User: Which surface of the target, a FIMAH domain-containing protein from Bacillaceae, does this nanobody cover?

Target sequence: MKVLVEDFEEAGEFTSDNAAHSLNMHLTAVERFENQEAAEKVINHMNSFKLLLDQQKDNELISENAYETLQSASDILIDQWE

Starting nanobody: DVQLQASGGGSVQAGGSLRLSCVASQNIYTFFTLGWYRQVPGSQRERVALIPNPSISIAGSVEGRFTISRDNAKNSIYLQMNNLKPEDSAVYYCRAGSLREYWGQGTQVTVSS

Predicted complex (target, then binder):
Amino acid sequence: MKVLVEDFEEAGEFTSDNAAHSLNMHLTAVERFENQEAAEKVINHMNSFKLLLDQQKDNELISENAYETLQSASDILIDQWE
Amino acid sequence: DVQLQASGGGSVQAGGSLRLSCVASQNIYTFFTLGWYRQVPGSQRERVALIPNPSISIAGSVEGRFTISRDNAKNSIYLQMNNLKPEDSAVYYCRAGSLREYWGQGTQVTVSS
Repeated sequence: MKVLVEDFEEAGEFTSDNAAHSLNMHLTAVERFENQEAAEKVINHMNSFKLLLDQQKDNELISENAYETLQSASDILIDQWE
Repeated sequence: DVQLQASGGGSVQAGGSLRLSCVASQNIYTFFTLGWYRQVPGSQRERVALIPNPSISIAGSVEGRFTISRDNAKNSIYLQMNNLKPEDSAVYYCRAGSLREYWGQGTQVTVSS
């Protein structure tokens, strides 16, 4: 997940560095829960991540392409833990 | 594991063309990003072209000269390099991104005056 955020940041798909940084901070917390094998926390925090993506899209902080791709990747990650 | 095999490098005179190929060990439609990077010895690896579908990101220094494409049936991505310049000489790496990243071994491109 963090790899994709970094790819989109390098491609100019965010309007500010803070937008991409906020997503990566959230994903760092998710990675900690993945390492603990805390499936419920992974799923809950990934659902919160999806809401943060919605907020960034509504505020024009993220491109449509990056938004849709990160939403799809989030669904795949959640499915792996369900 | 995912393996990426880059090929098509070589030596060419300035103004020439080369086409790089990268074959994946699995279906490339399972990746969210596909791209080419290059590295000159002593420098950091730099992005040349990146496909997040539907948009394409191209480095400004190669815009109009390099074209990235994909062929899902062949599990391959390509870099068409036209009007090559000596500063394009580097090792070129293909890369695929999903929940994690995967790198090819690289192919040398050498452009002589």

Model: It covers a mostly helical face, where hydrophobic target residues L4, F8, A73, I76 and L77 lie alongside acidic D7, E10 and E13. The binder's F32 in CDR1, P52 in CDR2 and L99 in CDR3 rest on the hydrophobic part, while its T33 and R95 meet target D7. Numbering is sequential along each chain, not an antibody scheme. All structures and binding outcomes here are computed, not measured.

User: Should I expect P54R/S57N/G97L in the binder to leave binding intact, or change it?

Model: Leave it intact, by prediction. In CDR2, R54 trades proline's contact with target N65 for a salt bridge to target E68, and N57 lets go of target A11. In CDR3, L97 reaches target V3 and L4, but binder L99 loses its backbone hydrogen bond to target M1. Gains and losses may cancel. The starting design remains the parent, the best so far.

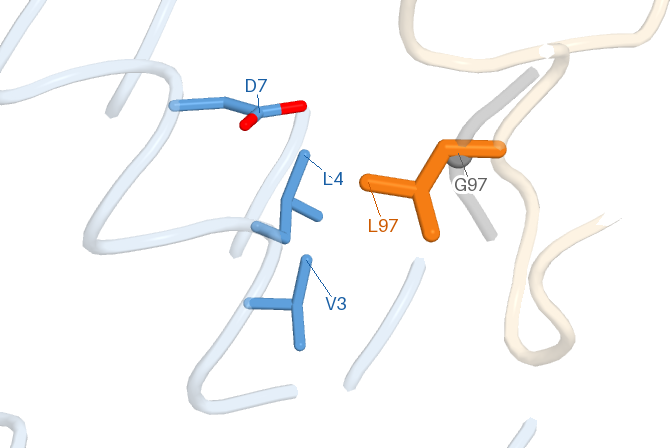
G97L beside target V3, L4 and D7, with the old side chain gray, the new one orange and target residues blue. Here and below, any dashes link polar atoms that lie close in one sampled model; the text goes by what most predictions agree on, which may be fewer bonds.

User: Say whether T33F/P52H/G97F raises binding.

Model: It doesn't; predicted binding falls sharply, and no reliable pose emerges. The parent's T33 hydrogen-bonds to target D7, and its P52 rests on target F8. Three bulkier side chains may crowd that helix.

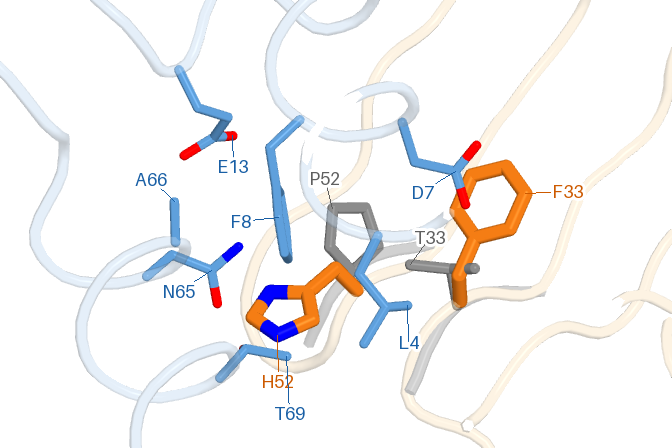
P52H and T33F overlaid on the parent's pose, near target L4, D7 and F8.

User: Would the P52I/S55N/S57N variant bind better or worse than the parent?

Model: Better, as modelled. Binder I52 lies against target D7 as well as F8, while N55 gives up serine's hydrogen bond to target E13 and N57 stays on target A11. Isoleucine's broader packing may outweigh the lost bond, though no replacement is isolated. This variant becomes the parent.

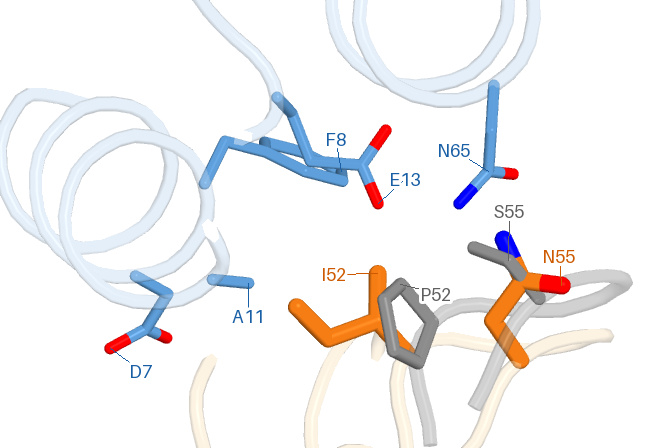
P52I and S55N with target D7, F8, A11 and E13.

User: Choose one label for F32K/T33P/N55F: beneficial, detrimental, or neutral.

Model: Strongly detrimental in the prediction, which cannot place the binder with confidence. The parent's F32 sits among target L4, T69, A73 and I76, probably a poor home for a charged lysine. Proline also removes the hydroxyl at binder position 33.

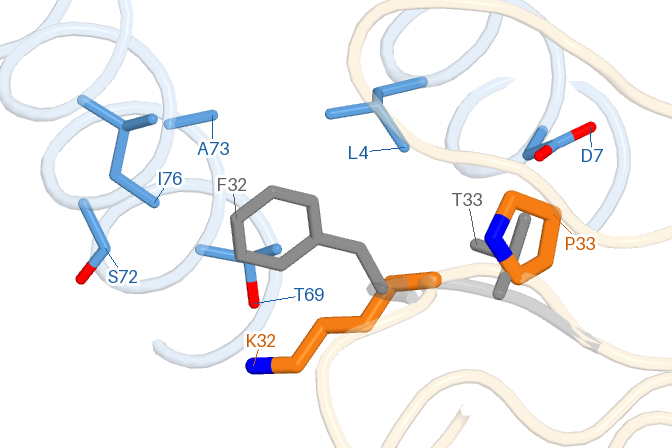
F32K and T33P overlaid on the parent's pose, near target L4, D7 and A73.

User: Predict the consequence of S98L for target engagement.

Model: Probably no change. This CDR3 serine only grazes target M1 and L4, and leucine merely brushes the latter. Binder F32 and L99 gain some packing, while binder T33 loses its hydrogen bond to target D7. The parent keeps serine.

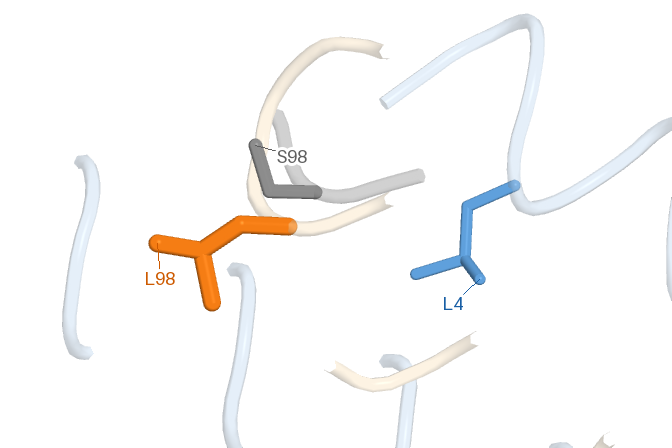
S98L beside target L4.

User: If we make F32Y/T33L/N55R, do we lose affinity?

Model: Yes, predicted affinity falls steeply, with no dependable pose. Tyrosine brings a hydroxyl to a largely nonpolar patch, and leucine removes one next to target D7. Either could matter, as could the arginine.

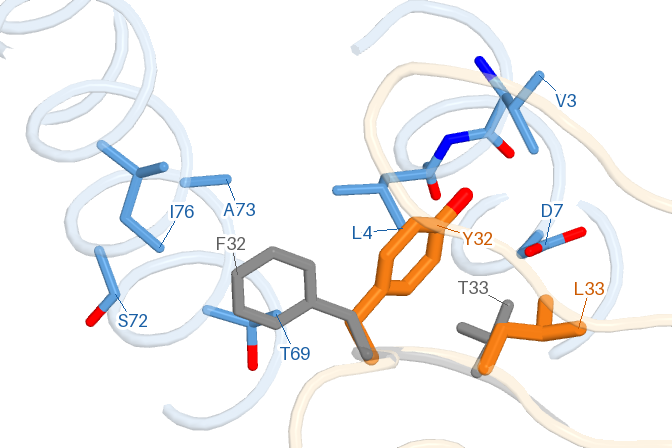
F32Y and T33L overlaid on the parent's pose, near target D7, T69 and A73.

User: Should I expect F32R/T33M/E101I to preserve binding, or change it?

Model: Expect a large change for the worse, with no convincing complex. Arginine puts charge where the binder's phenyl ring packs, and methionine cannot donate threonine's hydrogen bond. Binder E101, which rests on target V3, changes too, so the cause is unresolved.

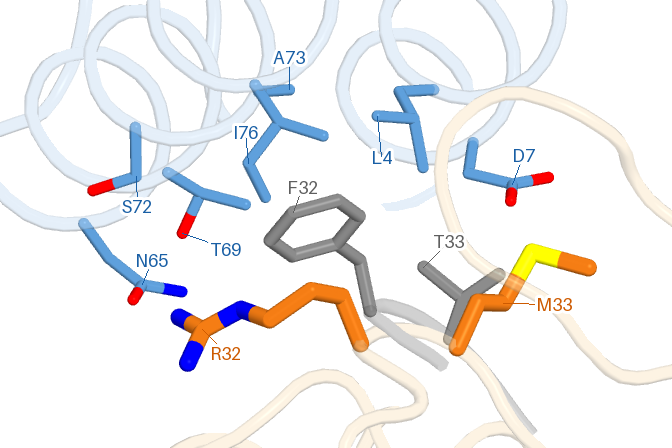
F32R and T33M overlaid on the parent's pose, near target L4, D7 and I76.

User: Say whether I52P/N55S/G97L raises binding.

Model: It doesn't; it lowers predicted binding. Binder S55 regains its hydrogen bond to target E13 and L97 reaches target V3 and L4, but P52 no longer covers target D7. Binder L99's backbone bond and E101's contact also disappear. The restored hydrogen bond apparently cannot make up for the losses.

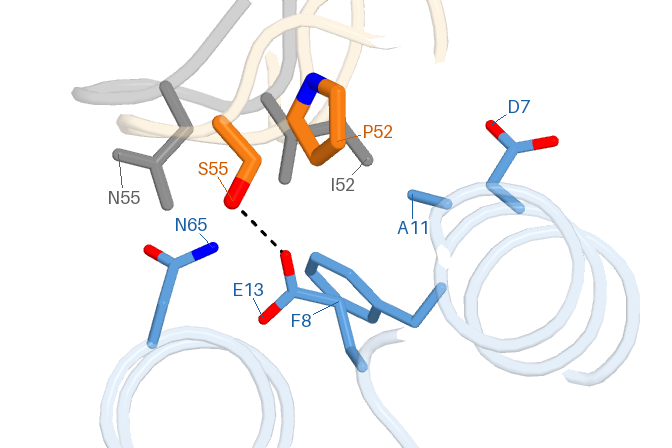
I52P and N55S with target D7, F8 and E13.

User: Would the F32Q variant bind better or worse than the parent?

Model: Far worse, by prediction. This replacement alone leaves the binder without a credible pose. Polar glutamine probably cannot stand in for a broad, nonpolar ring against target L4, T69, A73 and I76.

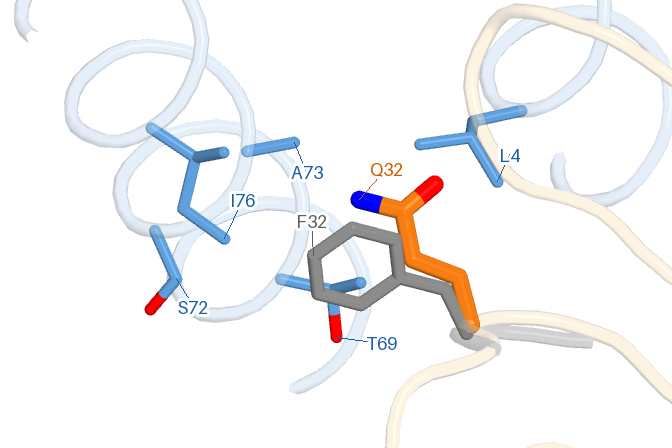
F32Q overlaid on the parent's pose, near target L4, T69, A73 and I76.

User: Is T33R/P54T/E101V beneficial, detrimental, or neutral?

Model: Severely detrimental, as computed, and the pose is uncertain. Arginine might seem a good partner for target D7, but it may be too long for the space binder T33 occupies. The other replacements could also contribute.

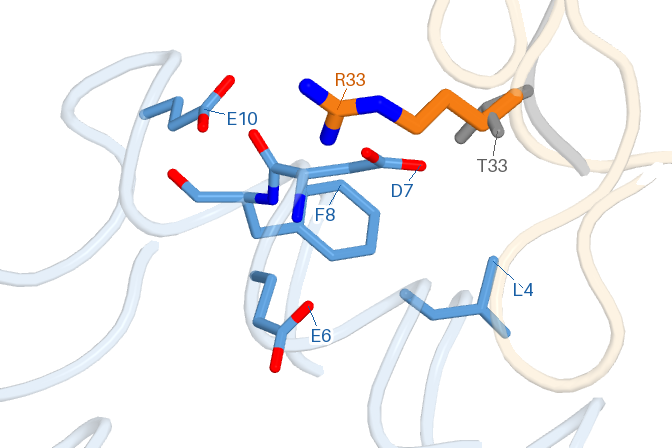
T33R overlaid on the parent's pose, near target L4, D7 and E10.

User: Predict what F32L/R95M/G97T does to target engagement.

Model: Probably much weaker engagement, with no trustworthy pose. Leucine offers less surface than the binder's F32 ring, and methionine cannot form R95's salt bridge to target D7. Neither effect can be separated from adding threonine near target L4.

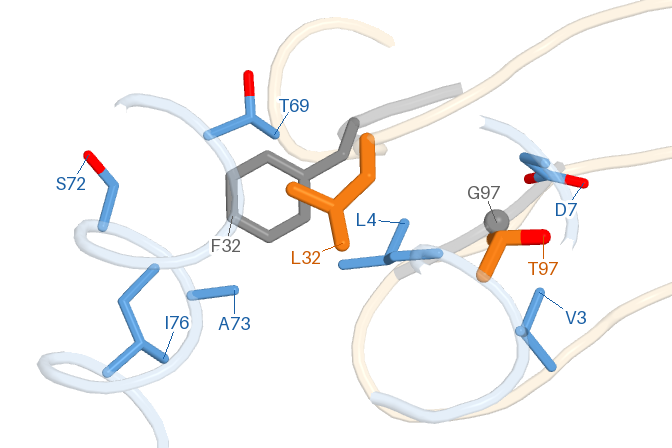
F32L and G97T overlaid on the parent's pose, near target V3, L4 and A73.

User: If we make T33L/N57V/R95M, do we lose affinity?

Model: Yes, modelled affinity falls, and the binder sits differently. Its L33 only skims target M1 and L4, while V57 and M95 make no lasting contact. Losing both the hydrogen bond and the salt bridge to target D7 may remove an anchor that orients it.

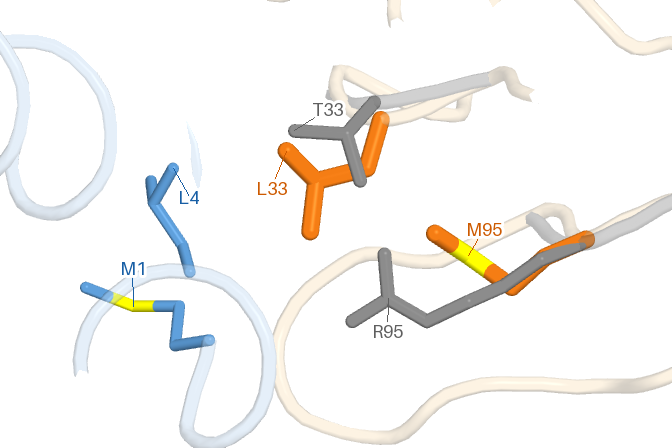
T33L and R95M near target M1 and L4, with the parent overlaid on the variant's pose.

User: Should I expect G97L alone to leave binding intact, or change it?

Model: Change it, for the better, by prediction. Glycine hardly reaches target L4, whereas leucine lies against both V3 and L4, a good hydrophobic match. Binder L99 loses its backbone bond to target M1 but gains target I76. G97L joins the parent, and the earlier loss with I52P/N55S/G97L now points to the CDR2 reversions.

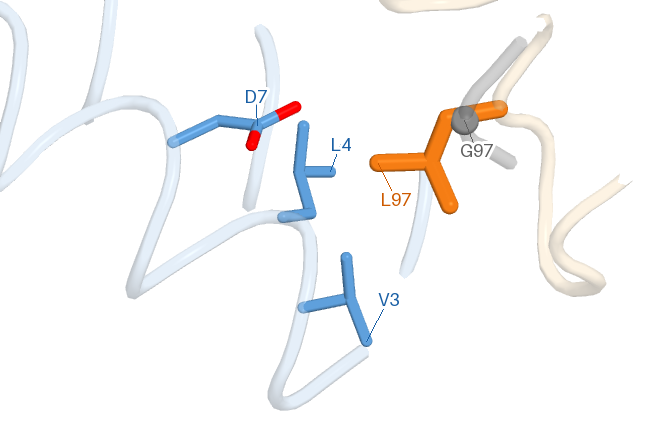
G97L with target V3, L4 and D7.

User: Say whether F32I/N53S/L99V raises binding.

Model: It doesn't; predicted binding drops greatly, and no pose is secure. The parent's F32 covers target L4, T69 and A73, and its L99 covers target M1, A73, I76 and L77. Smaller side chains may underfill this patch, while the part played by N53S is unclear.

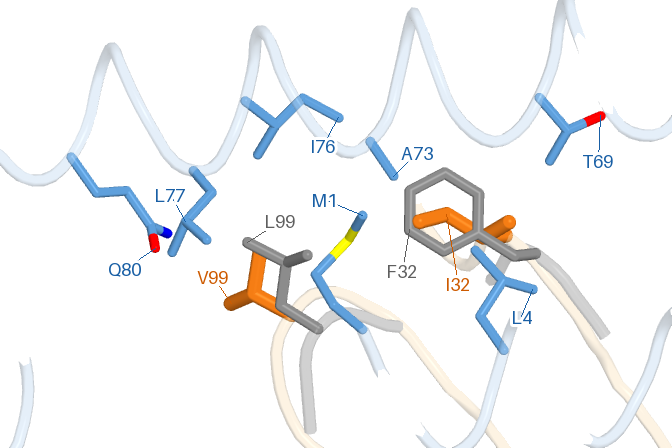
L99V and F32I with target M1, L4, A73, I76 and L77.

User: Would Y29S/N53G/P54R bind better or worse than the parent?

Model: Far better, as modelled. Where proline only grazes target N65, R54 makes a backbone hydrogen bond to it and a salt bridge to target E68. Binder I52 and N55 also engage target N65, while position 29 in CDR1 has no steady contact before or after. That salt bridge also appears in the neutral P54R/S57N/G97L variant, so context seems to matter, and flexible G53 may help CDR2 settle. All three replacements carry forward.

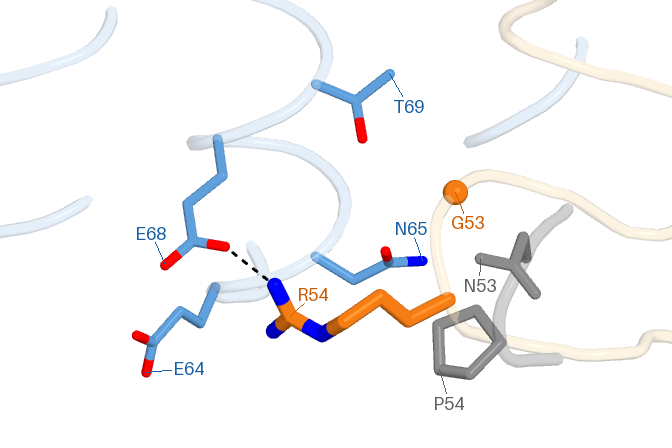
P54R and N53G with target E64, N65, E68 and T69.

User: Choose one label for L50N: beneficial, detrimental, or neutral.

Model: Beneficial, in the prediction. The parent's L50 in CDR2 scarcely meets target D7, and asparagine makes no steady contact. Binder R54 gains packing on target N65, while I52 and N57 leave target A11. These contacts don't clearly explain the gain. L50N is kept.

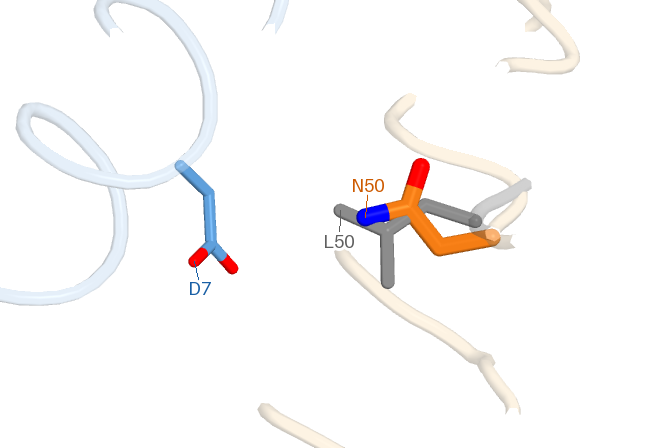
L50N beside target D7.

User: Predict the consequence of I52E/G53L/L97Y for target engagement.

Model: Probably far weaker engagement, without a reliable pose. Glutamate puts negative charge where binder I52 lies against target D7 and F8, inviting repulsion. Leucine may restrict the loop, and tyrosine may be too bulky against target V3 and L4.

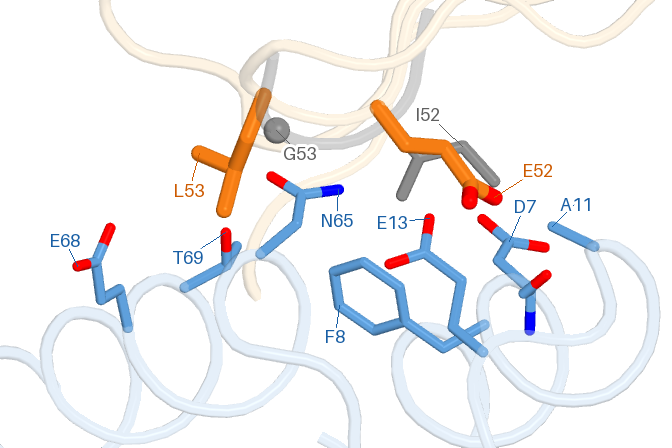
I52E and G53L overlaid on the parent's pose, near target D7, F8 and N65.

User: If we make L99I, do we lose affinity?

Model: Yes, predicted affinity falls. Isoleucine keeps target M1, I76 and L77 and even adds A73, so local contacts don't explain it. Branching nearer the backbone may shift the fit, as binder R54 loses its packing on target N65. Leucine stays.

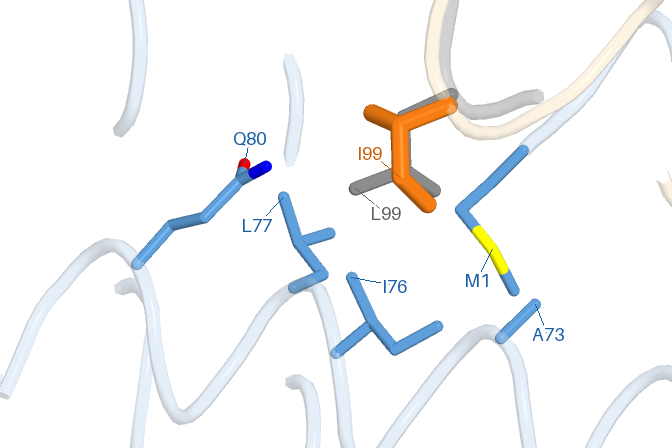
L99I with target M1, A73, I76 and L77.

User: Which design is best overall, and what does this target want from a binder?

Model: The best carries Y29S/L50N/P52I/N53G/P54R/S55N/S57N/G97L and is predicted to bind far better than the start, with a confidently modelled interface.

Final nanobody: DVQLQASGGGSVQAGGSLRLSCVASQNISTFFTLGWYRQVPGSQRERVANIIGRNINIAGSVEGRFTISRDNAKNSIYLQMNNLKPEDSAVYYCRALSLREYWGQGTQVTVSS

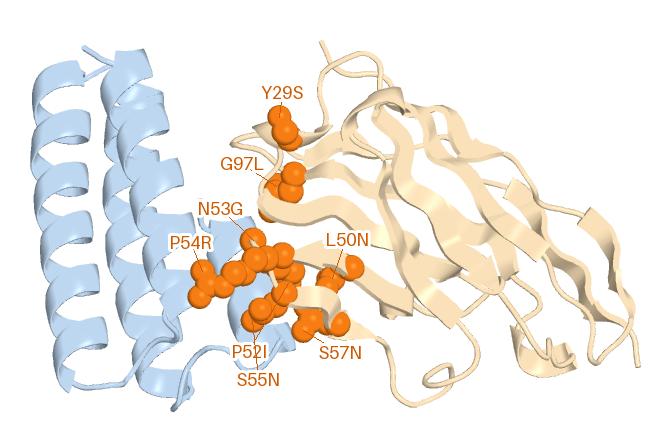
The whole final complex, with the target pale blue, the binder pale orange and side chains that differ from the start as orange spheres.

The predictions favor hydrophobic side chains of particular shapes: binder F32 on target L4, T69, A73 and I76, binder L97 on target V3 and L4, and binder L99 on target M1, I76 and L77. Single replacements support each choice, as well as asparagine over leucine at binder position 50.

Around that core, they favor the binder's small, polar T33 and positive R95 at target D7. In CDR2, they favor nonpolar I52 over target D7 and F8, flexible G53, positive R54 at target N65 and E68, and polar N55, which hydrogen-bonds to target E13 in the final complex. These preferences come from combined replacements and are individually less certain.

They disfavor replacing binder F32, even shifting the branch point of L99, and combinations that enlarge T33, remove R95's charge, put an acid at position 52 or place an aromatic ring at position 97.